Student: The target is a DUF2500 family protein from Lachnospiraceae, with this sequence: MTICYIYVSFIISKIKKKEGKIMKLTMNANYLNRESKPGIKDPNKINYTVLFMQGTDTVTLYTTEQVFNNLEIVPPMTECKVSLDYNSQYRSLRLMDVQPIKK

The starting nanobody is: QVQLVESGGGLVQAGGSLRLSCAASGSIDEIEYMGWYRQAPGKQRDFLAVISSDGNTNYADSVKGRFTISRDNAKNTAYLQMNSLKVEDTAVYYCAALAYSGSWTLYWGQGTQVTVSS

Computed backbone of the complex, before any changes:
Amino acid sequence: MTICYIYVSFIISKIKKKEGKIMKLTMNANYLNRESKPGIKDPNKINYTVLFMQGTDTVTLYTTEQVFNNLEIVPPMTECKVSLDYNSQYRSLRLMDVQPIKK
Amino acid sequence: QVQLVESGGGLVQAGGSLRLSCAASGSIDEIEYMGWYRQAPGKQRDFLAVISSDGNTNYADSVKGRFTISRDNAKNTAYLQMNSLKVEDTAVYYCAALAYSGSWTLYWGQGTQVTVSS
């Protein structure tokens, strides 16, 4: 029983270390459009993406349903402050907030 | 929490005018956009007009020149002046606002019916 308990505790510790670190990042970019699509592996899961532009560079970012819905009223080409979570474990970005920039 | 209440809907003859109002209330720190949408039976919700806190406006092509959006920032209220109304303008009209109250959220009103008769 002691070996089993130690092994389980070791596995739980490894899982906590692999949760990764979330870094908060921001950028200014122009909102272009948004899209929702069913997931390839699970059609009941909806993937939400948003396209932004800086100069001639573009980026497509996965986001939440809330951020996706908020953007319905935002006109295309609106400059926004874009808040991102960077997951260092997966080296991935997720769009977490969009705030249109006031002049 | 933010609540939007539309008013000013009703029955009007073709060629007539209506003015819709949308009052936002509740715990509001800021409203960046206010806008108007409509939905006719069996159709998807259509964008009509949006106005920013700075007064910049955008309109759907189908209503340009006939509809005018405005807002009173002190009252947290938006207006939609609808002129030269047509039977095809018959729909439920919805107000929307992108507001900050702890986080940015797009809020929707319950809608007001506009019916245009020939």

Tutor: All structures and outcomes here come from a structure prediction model, and none has been checked by experiment.

Student: Numbering sequentially along each chain, what does the nanobody's Leu106→Tyr do?

Tutor: It is predicted to bind more weakly. In CDR3, Leu106 rests against target Ile73, and its backbone hydrogen-bonds to Asn70. The mutant docks differently, with tyrosine lying along target residues Pro75 to Thr78 and hydrogen-bonding to Thr78. The ring may be too bulky for the original site.

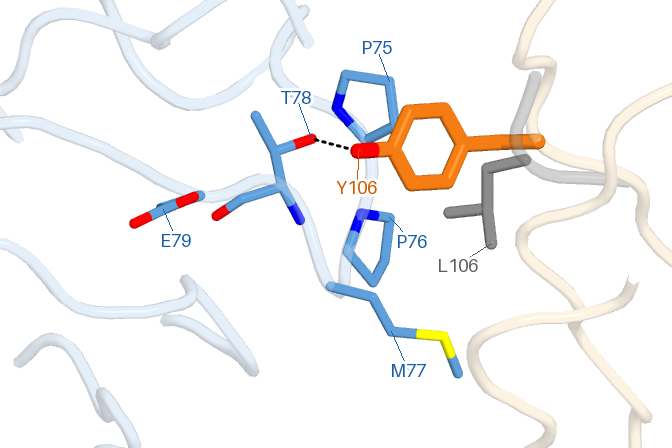
Leu106→Tyr near target Pro75 to Glu79, with the old binder laid onto the new pose, the old side chain gray, the new one orange and target residues blue. Dashes in these pictures mark polar contacts in a single prediction; the description keeps to bonds found in a majority of the models.

Student: What about Tyr33→Lys + Thr105→Ser?

Tutor: That mutant ranks far lower, with no reliable docking. Tyr33 in CDR1 covers the target's Ile73, Val74, Pro75 and Pro100, while Thr105 in CDR3 hydrogen-bonds to its Gln66. A charged lysine seems a poor match for that hydrophobic patch, though either replacement could contribute.

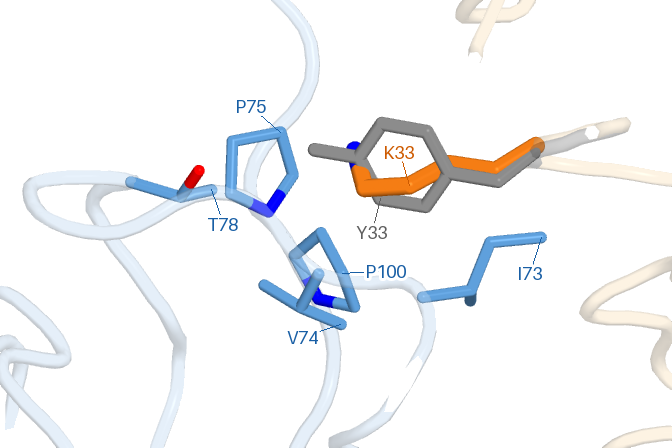
Tyr33→Lys laid onto the earlier pose, near target Ile73, Val74, Pro75 and Pro100.

Student: And Ala97→Ser?

Tutor: The ranking is essentially unchanged. Either small CDR3 side chain only grazes target Ile73, and an added contact between the binder's Leu106 and target Asn69 brings no clear benefit. The starting design remains the reference.

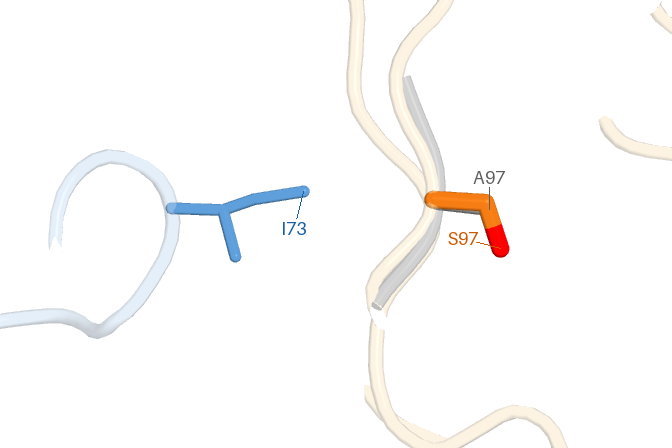
Ala97→Ser beside target Ile73.

Student: How does Glu32→Tyr + Ser53→Tyr fare?

Tutor: It is predicted to bind more tightly and becomes the reference. In CDR1, Tyr32 keeps glutamate's contacts with target Pro100 and Lys102, and also reaches Ile101, hydrogen-bonding to its backbone. In CDR2, serine hardly reaches target Lys102, whereas Tyr53 lies against it and hydrogen-bonds to the Lys103 backbone. Tyrosine plausibly suits this tail by offering a ring for lysine's hydrocarbon stretch and a hydroxyl for exposed backbone. Neither replacement can be credited alone.

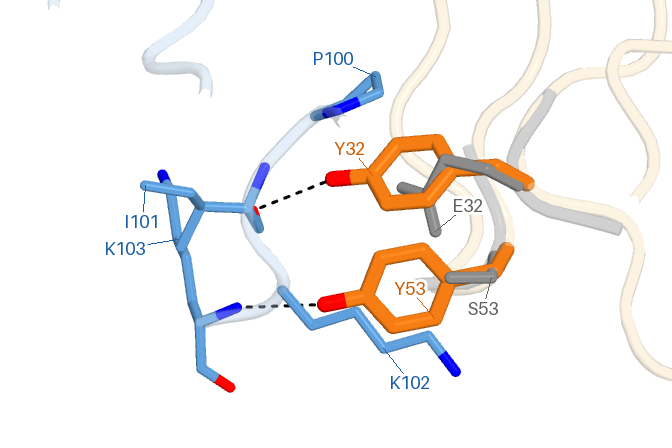
Glu32→Tyr + Ser53→Tyr with target Pro100, Ile101, Lys102 and Lys103.

Student: What happens with Leu98→Asn?

Tutor: A large predicted loss, leaving no dependable pose. Leu98 in CDR3 touches the target's Asn70, Ile73 and Pro100. Asparagine may bury a polar amide in these mostly nonpolar surroundings without suitable hydrogen-bond partners.

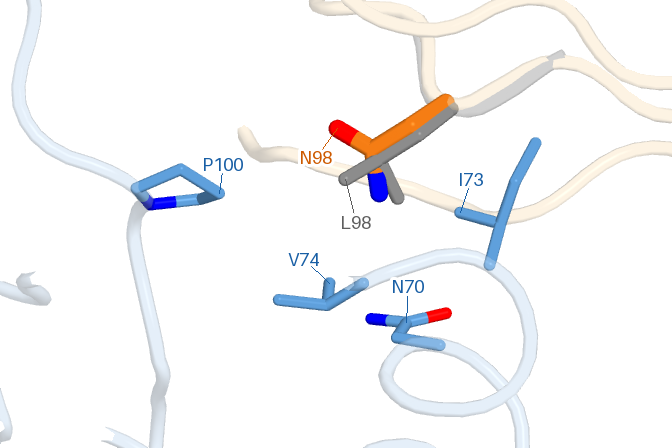
Leu98→Asn laid onto the earlier pose, near target Asn70, Ile73, Val74 and Pro100.

Student: And Leu106→Thr?

Tutor: It scores below the reference. Threonine keeps the backbone hydrogen bond to target Asn70, adds a bond to that residue's backbone and still touches Ile73. But it lets go of target Asn69, and the binder's Leu98 loses Asn70 and Ile73. The added hydrogen bond apparently cannot make up for poorer packing.

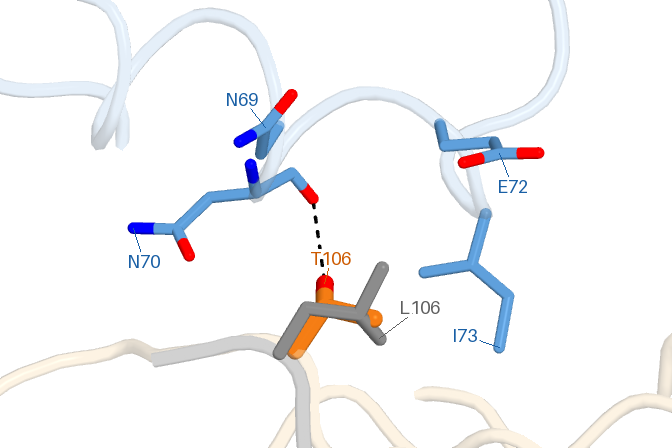
Leu106→Thr with target Asn69, Asn70, Glu72 and Ile73.

Student: What comes of Glu30→Arg + Thr105→Ser?

Tutor: Predicted binding is much weaker. Glu30 in CDR1 forms a salt bridge with target Lys102, while arginine finds no lasting partner. The binder's Tyr53 also loses its hydrogen bond to target Lys103. Serine, like threonine in this reference, only skims target Gln66 and Asn70. Repulsion between arginine and the lysine-rich tail is plausible, but the pair leaves the cause open.

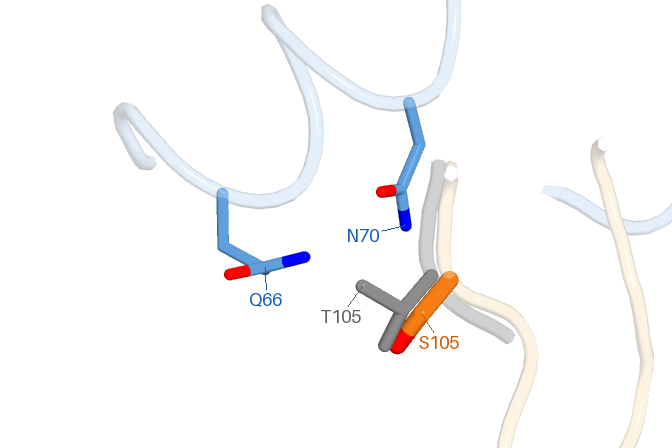
Thr105→Ser near target Gln66 and Asn70.

Student: How about Tyr32→Arg + Tyr53→Gly?

Tutor: This ranks far below the reference, and no convincing complex emerges. It removes both rings and their hydrogen bonds to the backbone of target Ile101 and Lys103. Arginine also brings positive charge toward target Lys102, and glycine has no side chain to pack there, so both may hurt.

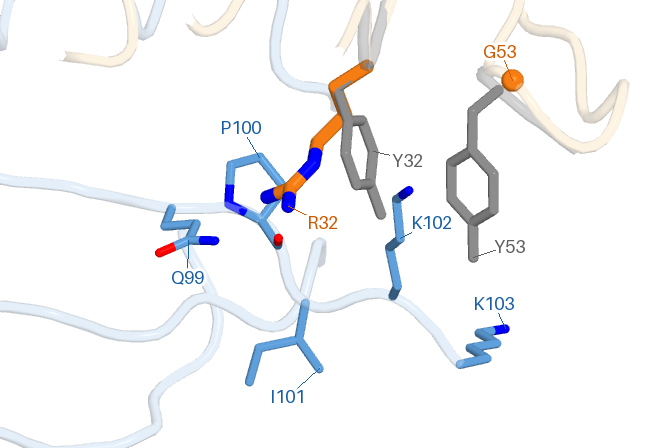
Tyr32→Arg + Tyr53→Gly laid onto the earlier pose, near target Gln99 to Lys103.

Student: And Asn58→Gly + Leu106→Ile?

Tutor: The predicted loss is large. Position 58 in CDR2 gives up only a marginal touch on target Pro75. Isoleucine retains leucine's contacts and adds packing on target Asn70, although the binder's Leu98 slips off Ile73. These modest shifts do not explain such a drop.

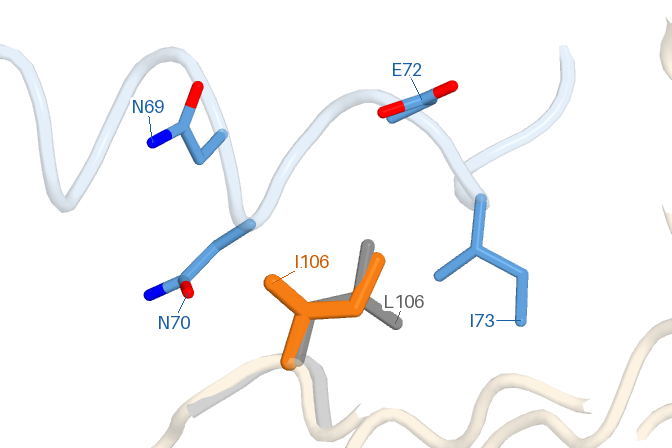
Leu106→Ile with target Asn69, Asn70, Glu72 and Ile73.

Student: What does Leu98→Gly do?

Tutor: It ranks higher and takes over as the reference. Glycine gives up leucine's packing on target Asn70, Ile73 and Pro100, only brushing Ile73. Elsewhere in CDR3, Tyr100 now meets target Gln99, and Trp104 gains packing on Asn70 and a hydrogen bond to its backbone. Meanwhile, the binder's Tyr32 loses target Ile101, and Tyr53 loses its bond to Lys103. Glycine may let the loop settle differently, without the buried amide that asparagine would bring.

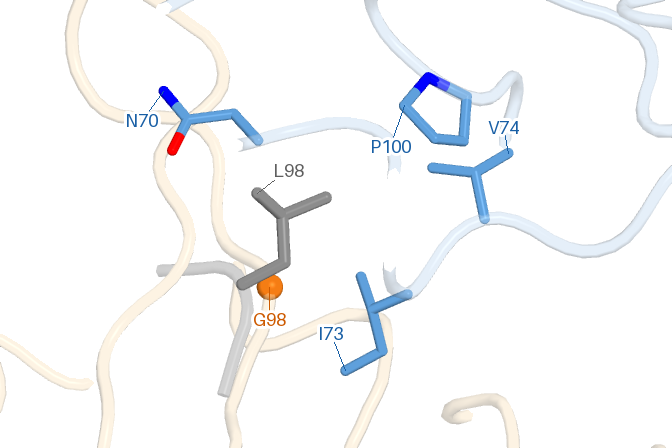
Leu98→Gly with target Asn70, Ile73, Val74 and Pro100.

Student: What about Val50→Pro?

Tutor: The mutant is predicted to bind more weakly. Val50 in CDR2 sits against target Ile73, which proline scarcely reaches, and framework Trp108 loses target Glu72. New contacts, from the binder's Phe47 to target Ile73 and its Tyr100 to target Asp97, do not compensate. Proline lacks a backbone NH and may distort the binder's strand.

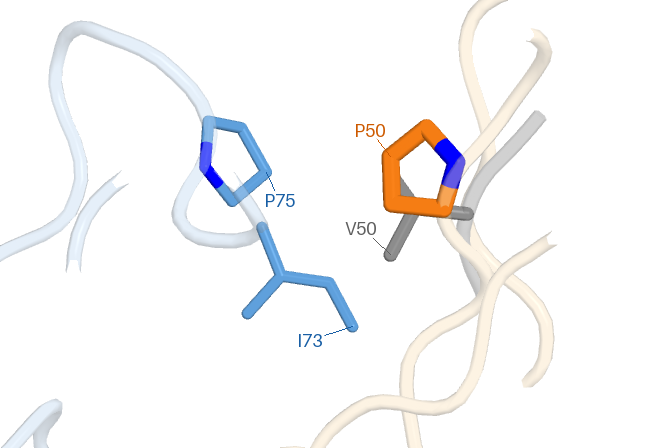
Val50→Pro near target Ile73 and Pro75.

Student: And Ser103→Phe + Leu106→Arg?

Tutor: It scores far below the reference, without a trustworthy pose. Ser103 in CDR3 only grazes target Asp97, while Leu106 fits against Asn70 and Ile73. A long, charged arginine probably suits that spot poorly, but phenylalanine could also disturb the loop.

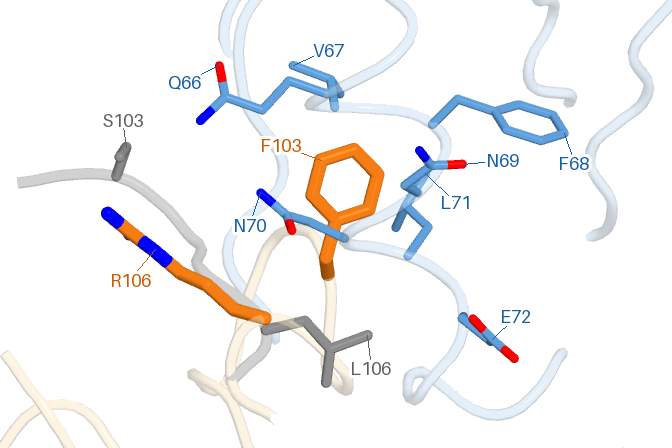
Ser103→Phe + Leu106→Arg laid onto the earlier pose, near target Gln66 to Glu72.

Student: How does Tyr100→Glu turn out?

Tutor: Much weaker binding is predicted, and the docking becomes uncertain. The binder's Tyr100 lies on target Gln99. Glutamate removes that ring and brings negative charge near target Asp97, either of which could explain the loss.

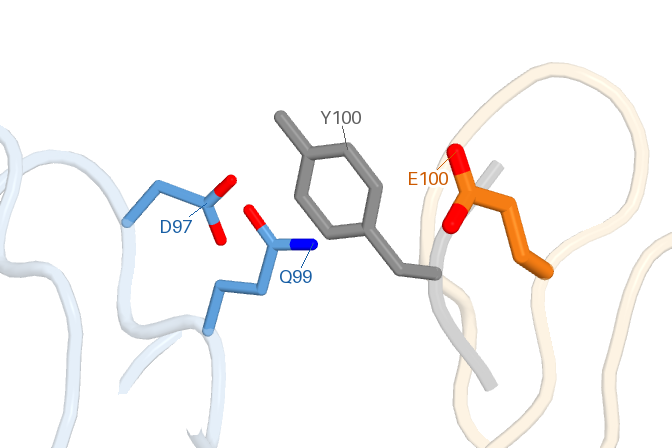
Tyr100→Glu laid onto the earlier pose, near target Asp97 and Gln99.

Student: What about Gly35→Tyr + Ser103→Gly?

Tutor: That pair ranks far lower and yields no credible pose. Gly35 in CDR1 is just within reach of target Ile73, as Ser103 is of Asp97. Tyrosine might crowd the interface and glycine might loosen CDR3, but their effects cannot be separated.

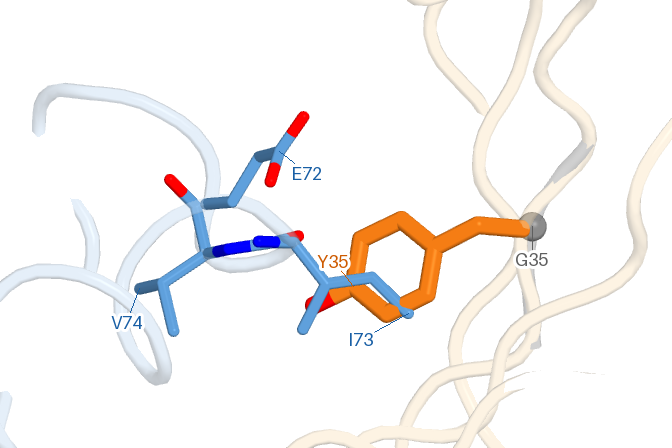
Gly35→Tyr laid onto the earlier pose, near target Glu72, Ile73 and Val74.

Student: And Thr57→Pro + Ala99→Gly?

Tutor: It scores about level with the reference, which stays in place. Neither position, in CDR2 and CDR3 respectively, holds a lasting target contact before or after, which may be why the pair is tolerated.

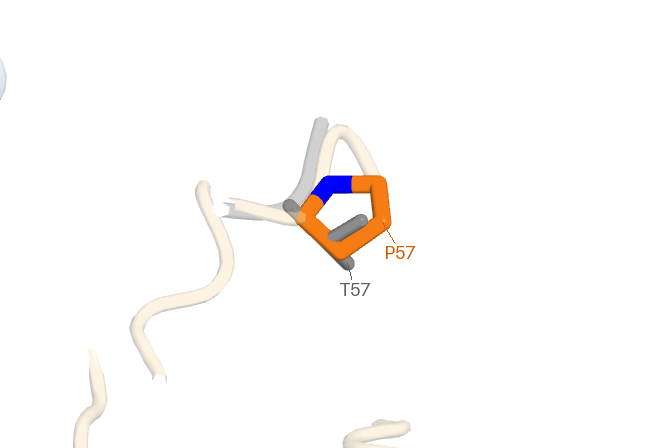
Thr57→Pro, with no target residue close enough to draw.

Student: What happens with Glu30→Ser + Tyr33→Phe?

Tutor: A predicted gain makes this the reference. Phenylalanine covers the same target Ile73, Val74, Pro75 and Pro100 as tyrosine, so the hydroxyl seems dispensable. Serine drops glutamate's contact with target Lys102, but the backbone of the binder's Asp29 now hydrogen-bonds to that lysine, and Tyr53 regains its bond to the Lys103 backbone. Either replacement, or both, may be responsible.

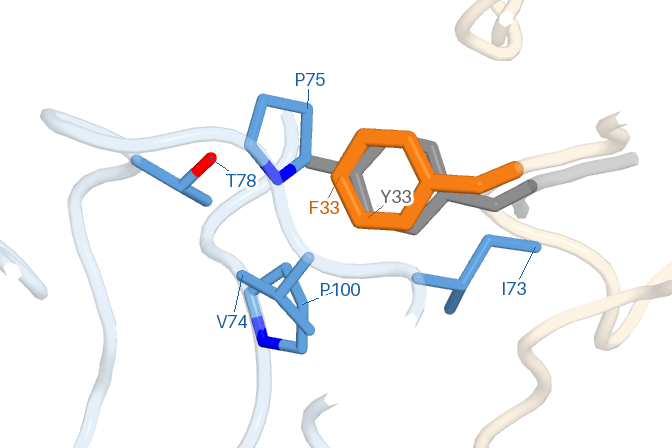
Tyr33→Phe with target Ile73, Val74, Pro75, Thr78 and Pro100.

Student: Which design is best overall?

Tutor: That one, carrying Glu30→Ser + Glu32→Tyr + Tyr33→Phe + Ser53→Tyr + Leu98→Gly. It ranks far above the start, with a confidently predicted interface. Its sequence is: QVQLVESGGGLVQAGGSLRLSCAASGSIDSIYFMGWYRQAPGKQRDFLAVISYDGNTNYADSVKGRFTISRDNAKNTAYLQMNSLKVEDTAVYYCAAGAYSGSWTLYWGQGTQVTVSS

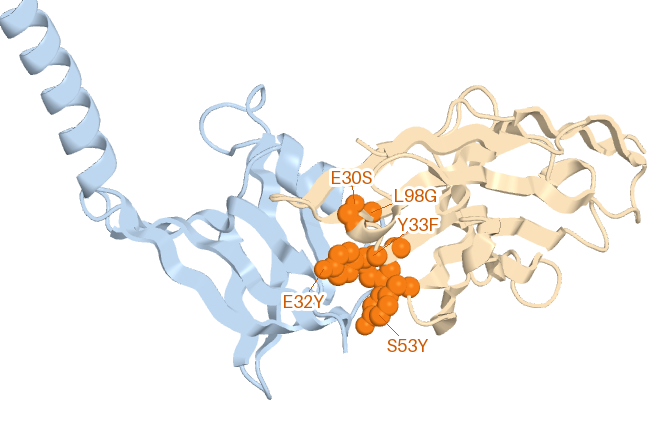
The final complex, with the target pale blue, the binder pale orange and side chains that differ from the start as orange spheres.

Student: So what does this target want from a binder?

Tutor: The predictions favor aromatic rings on its hydrophobic patch and lysine-rich tail. The binder's Phe33 covers target Ile73, Val74, Pro75 and Pro100. Its Tyr32 and Tyr53 both pack on target Lys102, with hydrogen bonds to Gln99 and the Lys103 backbone respectively.

In CDR3, they favor glycine at 98, tyrosine at 100 against target Val98 and Gln99, and leucine at 106 against target Asn70 and Ile73. The binder's Trp104, never varied, hydrogen-bonds to target Asn70 and Asp97 and packs on Val74, Val98 and Pro100. Framework Tyr37, Arg45 and Trp108, also unvaried, surround target Glu72, with the arginine forming a salt bridge.

At binder positions, the predictions argue against asparagine at 98, glutamate at 100, proline at 50, and tyrosine or threonine at 106. Positive charge at 30, 32, 33 or 106 and bulk at 35 also look unfavorable, though that evidence comes only from paired replacements.